Minibinder replacements against the B3 domain-containing protein At1g05920-like from Dendrobium catenatum

Target sequence: MEILDAPKLPPWTQRVANDYCAFGLNFLTVKILDSTDVSEEHGRISIPELLANDMLRIYLSLNERAIVDSTEKDGPIGMLNDGLNVLVFIPGMRLELKLTSWDVFDIVTNIKGSDWPRCVEYLKLKEGDKVAIWIFRSQENSDKKDMPCFIFHKL

Starting binder: QIFNFSNFSKFGFSREELEDNEKYVERQLEKAEKNGKSEEKKRRIESLQELLEFIIKLLKKLEQ

A model of the two together, with the target as the first chain:
């Protein structure tokens, strides 16, 4: 799928932004889900888009990058790693997930954890669906700058 | 156009972080210029070039 322009933030995100005093809000990508993103076997959504991975890597602090870089070494099956704690917001739900990377092409990022299959079921996600993704930081926890937040919006 | 670089300045990146970001972007530009021909890759190169300019500007401000 080609990304022509960033989608508009949907109205439901305003409450999230207010409740978390969001700052540093940036669009990352629109992910077109593949079969592995909606399979319970993997429990994750992958972000293979090159520019999204570039922006995400630069968005993170050195400490956050060190955590992400230390989690996935050997490709898609590699050992389960702790990963960087992240929050993901969808309409009516907050997910606690891990941001990890795997060294298949030096640029693949995953957001994974047991809350991801719950998200798939809750939003009735299927292969071919489009999910717009934004990243932000919460000013409520500005002294804890080690937890990025994401907005996922099914288009 | 997709990414708003002005939002980065609010993070208070350290000199070390900015230097690491500069090196990363330079490496990605070198790789992309050897392989890029699609519209997506051209947009990525343009975005990375803009980002590099922004990072260098921030580094110069830290020297003041």
């Amino acid at each position: 799928m080609e990304i022509l322009d960033a989608p508009k933030l949907p109205p439901w995100t305003q409450r999230v932004a207010n409740d978390y005093c969001a700052f540093g809000l940036n669009f990352l990508t629109v992910k077109i889900l593949d079969s592995t993103d909606v399979s319970e076997e993997h429990g994750r959504i992958s972000i293979p888009e090159l520019l999204a991975n570039d922006m995400l890597r630069i968005y993170l602090s050195l400490n956050e990058r060190a955590i992400v870089d230390s989690t996935e070494k050997d490709g898609p099956i590699g050992m389960l790693n702790d990963g960087l704690n992240v929050l993901v917001f969808i309409p009516g739900m907050r997910l606690e997930l891990k941001l990890t990377s795997w060294d298949v092409f030096d640029i693949v990022t995953n957001i994974k954890g047991s809350d991801w299959p719950r998200c798939v079921e809750y939003l009735k996600l299927k292969e071919g669906d489009k999910v717009a993704i934004w990243i932000f930081r919460s000013q409520e926890n500005s002294d804890k700058k080690d937890m990025p937040c994401f907005i996922f919006h099914k288009l | 156009q997709i990414f708003n670089f002005s939002n980065f300045s609010k993070f208070g990146f350290s000199r070390e972080e900015l230097e690491d970001n500069e090196k990363y972007v330079e490496r990605q530009l070198e790789k992309a210029e050897k392989n890029g021909k699609s519209e997506e890759k051209k947009r990525r190169i343009e975005s990375l070039q803009e980002l590099l300019e922004f990072i260098i500007k921030l580094l110069k401000k830290l020297e003041q």

All structures and binding effects described here were predicted by computation, not measured in a laboratory.

Round 1 combined Q1S, E40Y and L51F, and the modelled interaction got stronger. In the binder's third helix, E40 had made no lasting contact, whereas Y40 packed against target E2 and L51 and hydrogen-bonded to the backbone of target L50 and L51. Binder F51 lay against target I58, as the leucine had, and S1 made no stable contact. Tyrosine, with a broad ring and a hydroxyl at its tip, was the likeliest contributor, although the three replacements were not separated. All were carried into the incumbent, the best design so far.

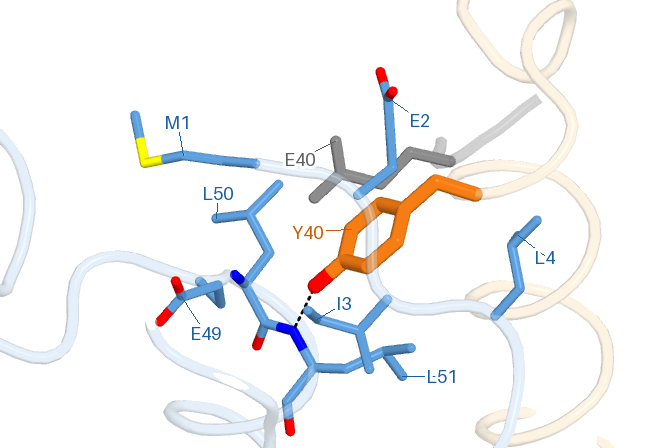
E40Y near target E2, L50 and L51, with the old side chain in gray, the new one in orange and target residues in blue. Each close-up shows one of several predicted models, with close polar atoms joined by dashes; the text counts only contacts that most of the models share.

Round 2 tried I2E, E16M and E39Q, which gave a far poorer predicted binder. The variant could not be placed on the target with confidence, so its contacts were unknown. In the incumbent, I2 in the binder's N-terminal loop had rested on target L4, F27 and L51, E16 in the second helix had touched target L62, and E39 had only grazed target L4. A charge in the hydrophobic site at position 2 may have been costly, but the other replacements could also have been responsible. None was kept.

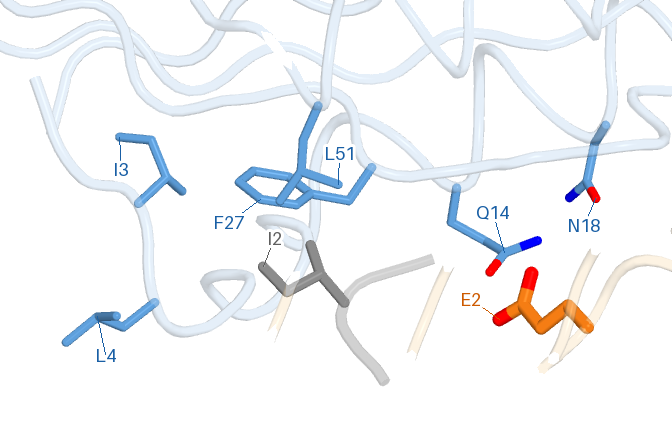
I2E, laid onto the incumbent's pose, near target L4, F27 and L51.

In round 3, N4D, N21D and L48E together were computed to be strongly unfavorable, again with no reliable pose. Binder N21, in the second helix, had hydrogen-bonded to target R65 and the backbone of target I58; aspartate lacks the amide hydrogens needed to donate to a backbone carbonyl. Binder L48 had packed on target D54, where a glutamate would bring like charges together. Binder N4 had made a backbone hydrogen bond to target N26, which depends less on the side chain. These inferences pointed to positions 21 and 48 without isolating either, and the incumbent stayed.

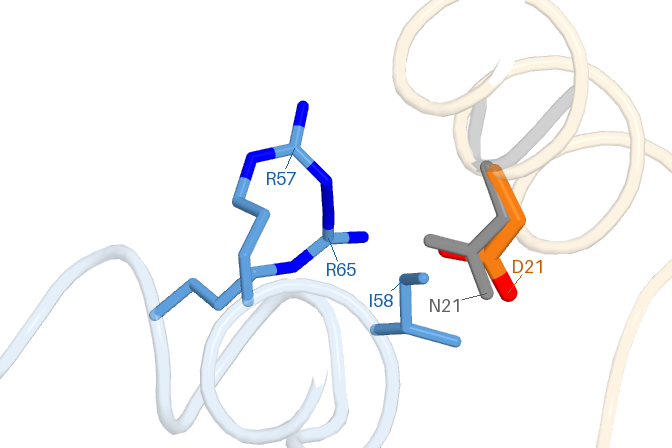
N21D, laid onto the incumbent's pose, near target R57, I58 and R65.

Round 4 made the single replacement R44Y, which was predicted to bind more weakly. From the third helix, R44 had packed on target L50 and L51 and formed a salt bridge with target D54. Tyrosine kept the packing and hydrogen-bonded to D54, but the charge pairing was gone, and binder Y40 lost its hydrogen bonds to the target backbone. Arginine apparently suited this spot because it offers a nonpolar stem to the leucines and a positive tip to the aspartate. R44 was retained.

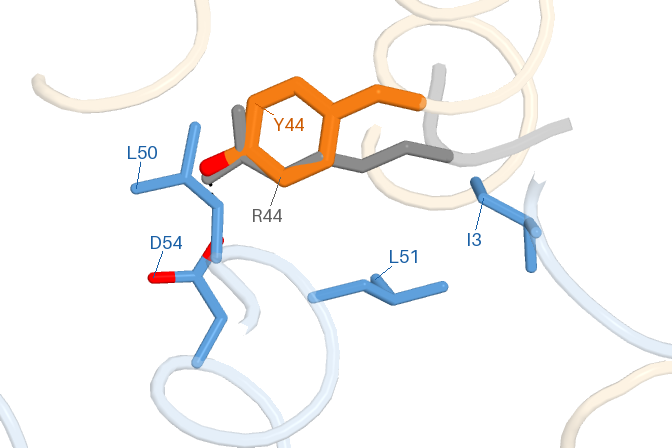
R44Y beside target L50, L51 and D54.

Y40H, in round 5, underperformed in silico. Histidine held none of the tyrosine's contacts with target E2, L50 and L51, and a salt bridge from binder R43 to target D5 also disappeared. The shorter side chain probably could not reach the backbone groups that the tyrosine had bound. Since glutamate had also made no lasting contact here, the result supported Y40, which stayed.

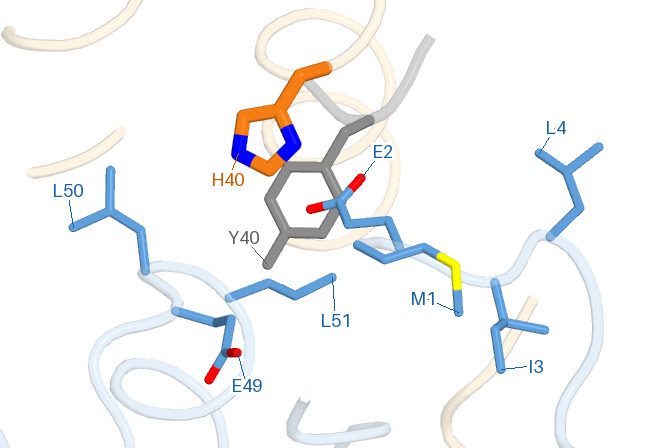
Y40H near target E2, L50 and L51.

Round 6 introduced E16W, and the modelled interaction got much weaker. Tryptophan packed on target L62 just as glutamate had, but neighboring binder E17 lost its contact with target S61 and its hydrogen bond to the L62 backbone. The bulky ring may have displaced this part of the second helix, though the contacts only partly explained so large an effect. The replacement was dropped.

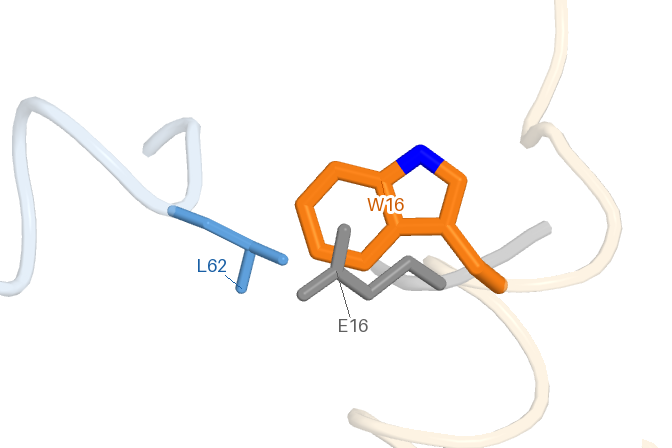
E16W next to target L62.

With E39L, round 7 produced a poorer predicted binder. Glutamate in the third helix had only brushed target L4, and leucine found no stable partner. Binder F51 gained a contact with target M55, so the contacts did not account for the decline; a hydrophobic side chain left exposed was one possibility. E39 remained.

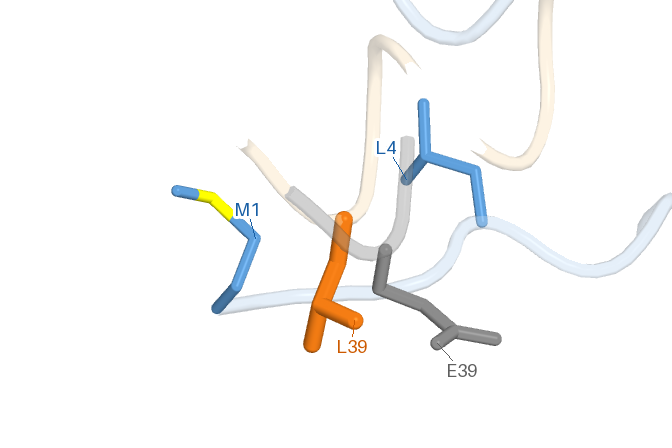
E39L near target M1 and L4.

Round 8 tested I2L, and predicted binding was essentially unchanged. Isoleucine had touched target L4, F27 and L51, while leucine touched only L51, and binder N21 lost its hydrogen bond to target R65. The position seemed to tolerate either aliphatic shape, and the incumbent was kept.

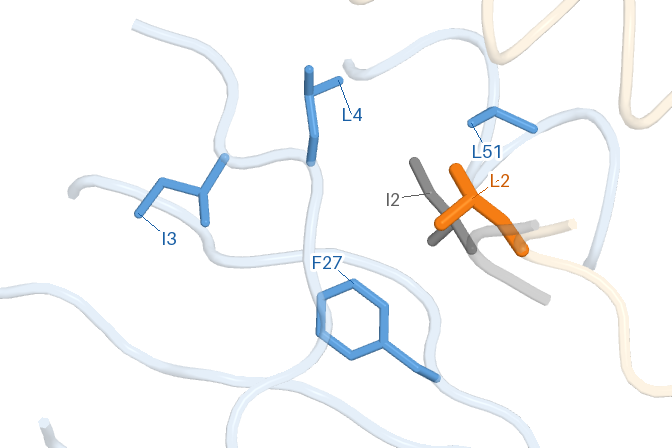
I2L near target L4, F27 and L51.

In round 9, N7Q was predicted to bind more tightly. In the incumbent, N7 in the first helix had no persistent contact. Glutamine, longer by one methylene, packed on target F23 and hydrogen-bonded to the backbone of target G24, and binder K10 also came to rest on F23. The extra reach probably let the amide engage this target loop, outweighing packing lost at binder I2 and F8. This variant became the incumbent.

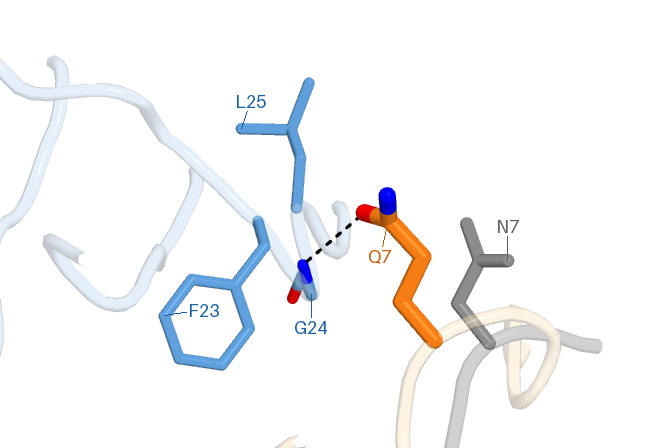
N7Q beside target F23, G24 and L25.

Round 10 combined I2L, K10Q and F51L, which was computed to be unfavorable. Binder L2 still touched target L51, and binder L51 still touched target I58. Q10, however, gave up the lysine's packing on target F23. Binder Q7 also left F23, although it gained a hydrogen bond to the target L25 backbone, and binder F8 and F11 lost target Y59 and R137, respectively. Altered seating of the first helix was a plausible cause, but no single replacement could be blamed, and all were discarded.

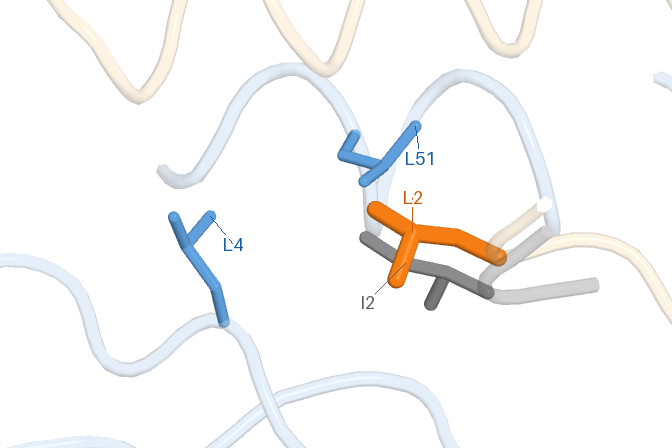
I2L near target L4 and L51.

Round 11 brought together N4D, F8L and F11I, and the variant outperformed the incumbent in silico. Binder D4 kept the backbone hydrogen bond to target N26. In the first helix, L8 preserved the packing on target M55 and Y59, and I11 that on target F23, Y59 and R137, though not G24. Binder Q7 now hydrogen-bonded to the backbone of both target G24 and L25, and binder I2 regained target F27, while binder Q7 and K10 lost F23. Smaller hydrophobic side chains may have let the helix settle better, but the credit belonged to the set. All three were carried forward, which also suggested that N4D alone had not caused the result of round 3.

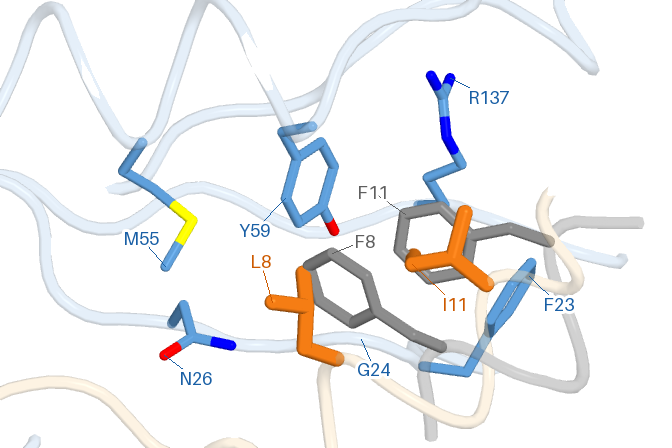
F11I and F8L near target F23, G24, M55, Y59 and R137.

L62K, in round 12, left the modelled interaction about the same. Neither side chain at this position, near the end of the binder's third helix, made lasting contact with the target. Binder R43 gained a hydrogen bond to the target I3 backbone without evident benefit, and the replacement was not adopted.

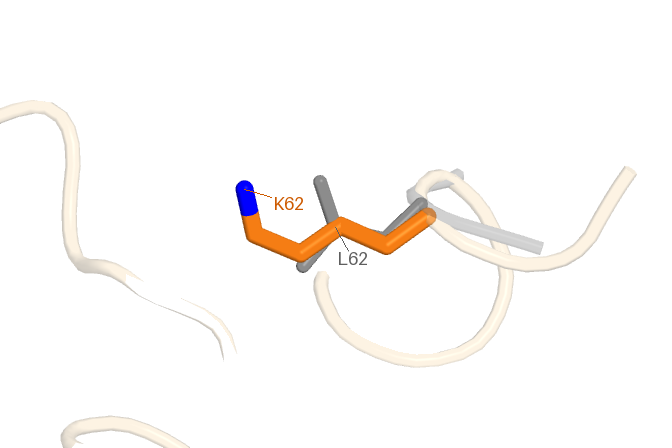
L62K, with no target residue close enough to be drawn.

Round 13 returned to I2L on the newer incumbent, and it was computed to be neutral. Leucine kept the isoleucine's contacts with target D5 and F27 and added target A6. As in round 8, the two similar side chains appeared interchangeable, and I2 stayed.

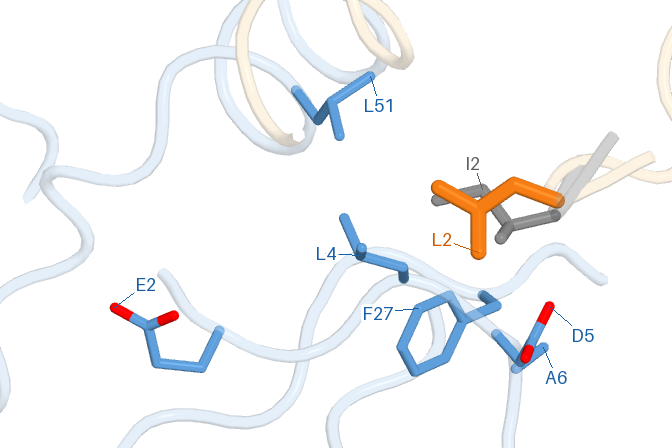
I2L near target D5, A6 and F27.

Round 14 grouped I2L, S47M and F51L, giving a predicted binder on a par with the incumbent. Binder L2 added contacts with target I3 and L4, and M47 in the third helix packed on target L51, which serine had scarcely reached. Binder L51 kept target I58 but lost the phenylalanine's contact with target M55. Gains and losses may have cancelled, or each may have been small. The incumbent was unchanged.

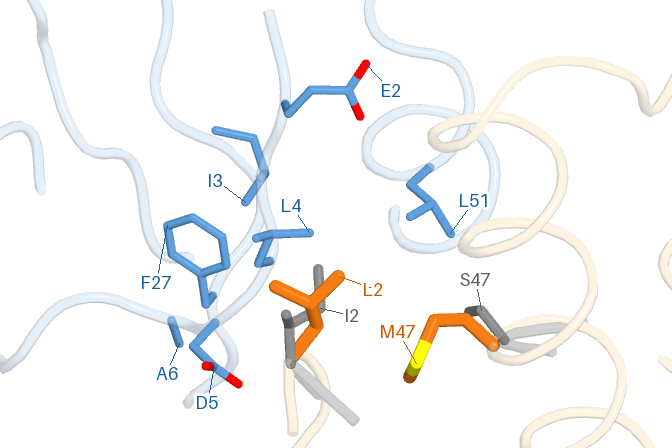
I2L and S47M near target I3, L4, D5, F27 and L51.

In round 15, D4I, L8F and F51Y made the modelled interaction weaker. Binder I4 kept the backbone bond to target N26 and added packing on target L51 and M55, while F8 spread onto target N26 and I58. Yet binder F3 lost those same L51 and M55 contacts, binder I2 lost target F27, and Y51 lost target M55. The new bulk seemed to compete with existing packing, and tyrosine's hydroxyl may have suited the nonpolar patch poorly. The effects were not separated, and the set was rejected.

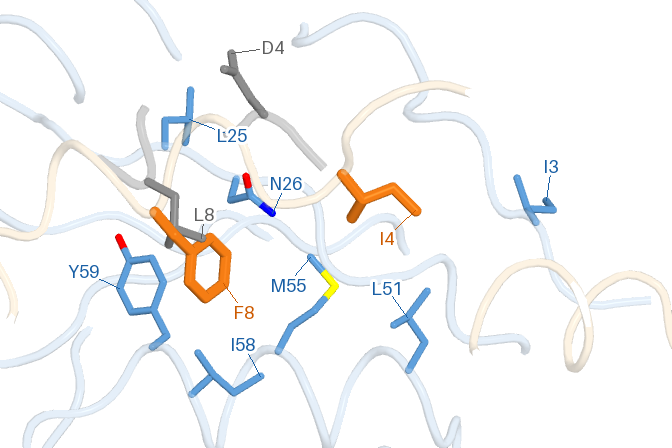
L8F and D4I near target N26, L51, M55, I58 and Y59.

Round 16 tried F3Y, D20V and E50K, and the variant performed about as well as the incumbent in silico. Binder Y3 kept target F27 and M55 and exchanged packing on target L51 for a hydrogen bond to its backbone. In the second helix, V20 kept target L62 but gave up the aspartate's salt bridges to target R57 and R65, while an unfavorable approach of binder R27 to target R57 disappeared. Position 50 made no stable contact either way. These shifts may have offset one another, and none was kept.

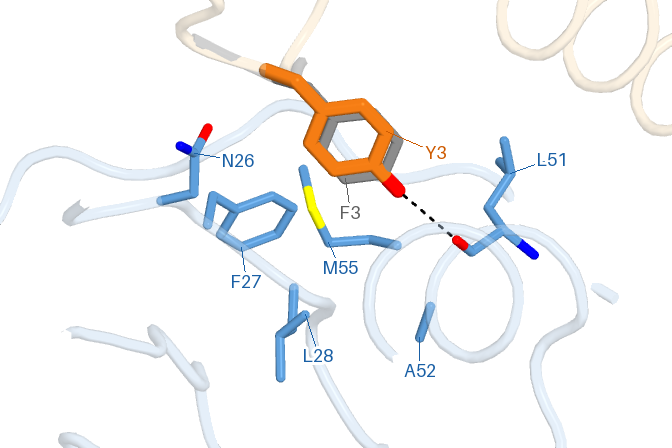
F3Y near target F27, L51 and M55.

Y24R, in round 17, made no appreciable difference to predicted binding. From the second helix, tyrosine had hydrogen-bonded to target D54 and packed on target D54 and R57. Arginine instead lay against the like-charged target R65. Binder D20 lost its salt bridge to target R57, although the like-charge approach of binder R27 to R57 also vanished and binder F51 gained target D54. The contacts did not readily explain the even outcome, and Y24 was retained.

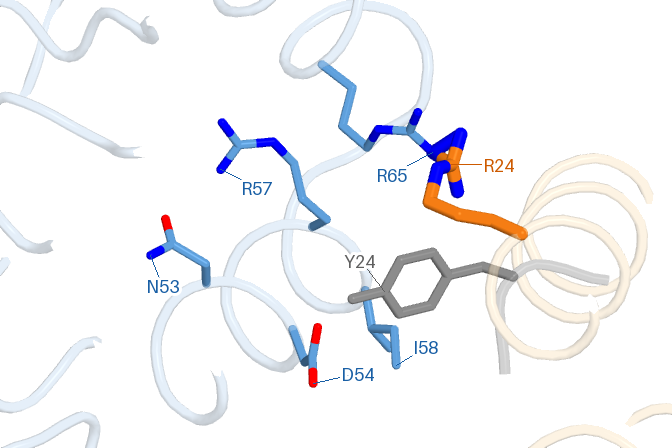
Y24R near target D54, R57 and R65.

The best design was the incumbent from round 11, carrying Q1S, N4D, N7Q, F8L, F11I, E40Y and L51F. It was a far better predicted binder than the starting design, and its interface was modelled with confidence.

Final binder: SIFDFSQLSKIGFSREELEDNEKYVERQLEKAEKNGKSEYKKRRIESLQEFLEFIIKLLKKLEQ

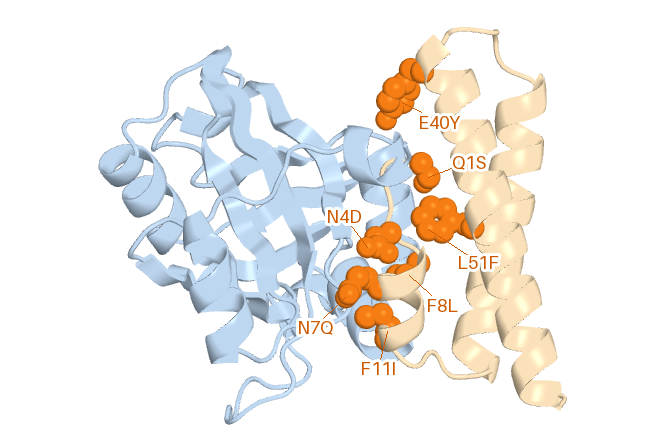
The final complex, with the target in pale blue, the binder in pale orange and the side chains that differ from the start as orange spheres.

Overall, the predictions favored hydrophobic coverage of target F27, L51, M55, I58 and Y59, bordered by well-placed polar groups. The binder supplied the coverage with isoleucine or leucine at position 2, an aromatic ring at 3, and phenylalanine at 51, where leucine was tolerated in one combination. Leucine at 8 and isoleucine at 11 were favored as a set with D4. Single replacements gave the clearest support for three polar anchors on the binder: glutamine at 7 to reach the target's G24 and L25 backbone, tyrosine at 40 to reach its L50 and L51 backbone, and arginine at 44 to pair with its D54. Binder E17, D20 and N21 engaged the target's R57 to R65 stretch, although the D20 salt bridges and Y24 could be given up with little predicted change.

The predictions disfavored tryptophan at binder position 16, leucine at 39, histidine at 40 and tyrosine at 44. Less certainly, because they were tried only in combinations, they argued against acidic side chains at 2, 21 and 48 and against extra bulk at 4 and 8. Added contacts did not by themselves improve predicted binding, particularly when neighboring residues lost theirs.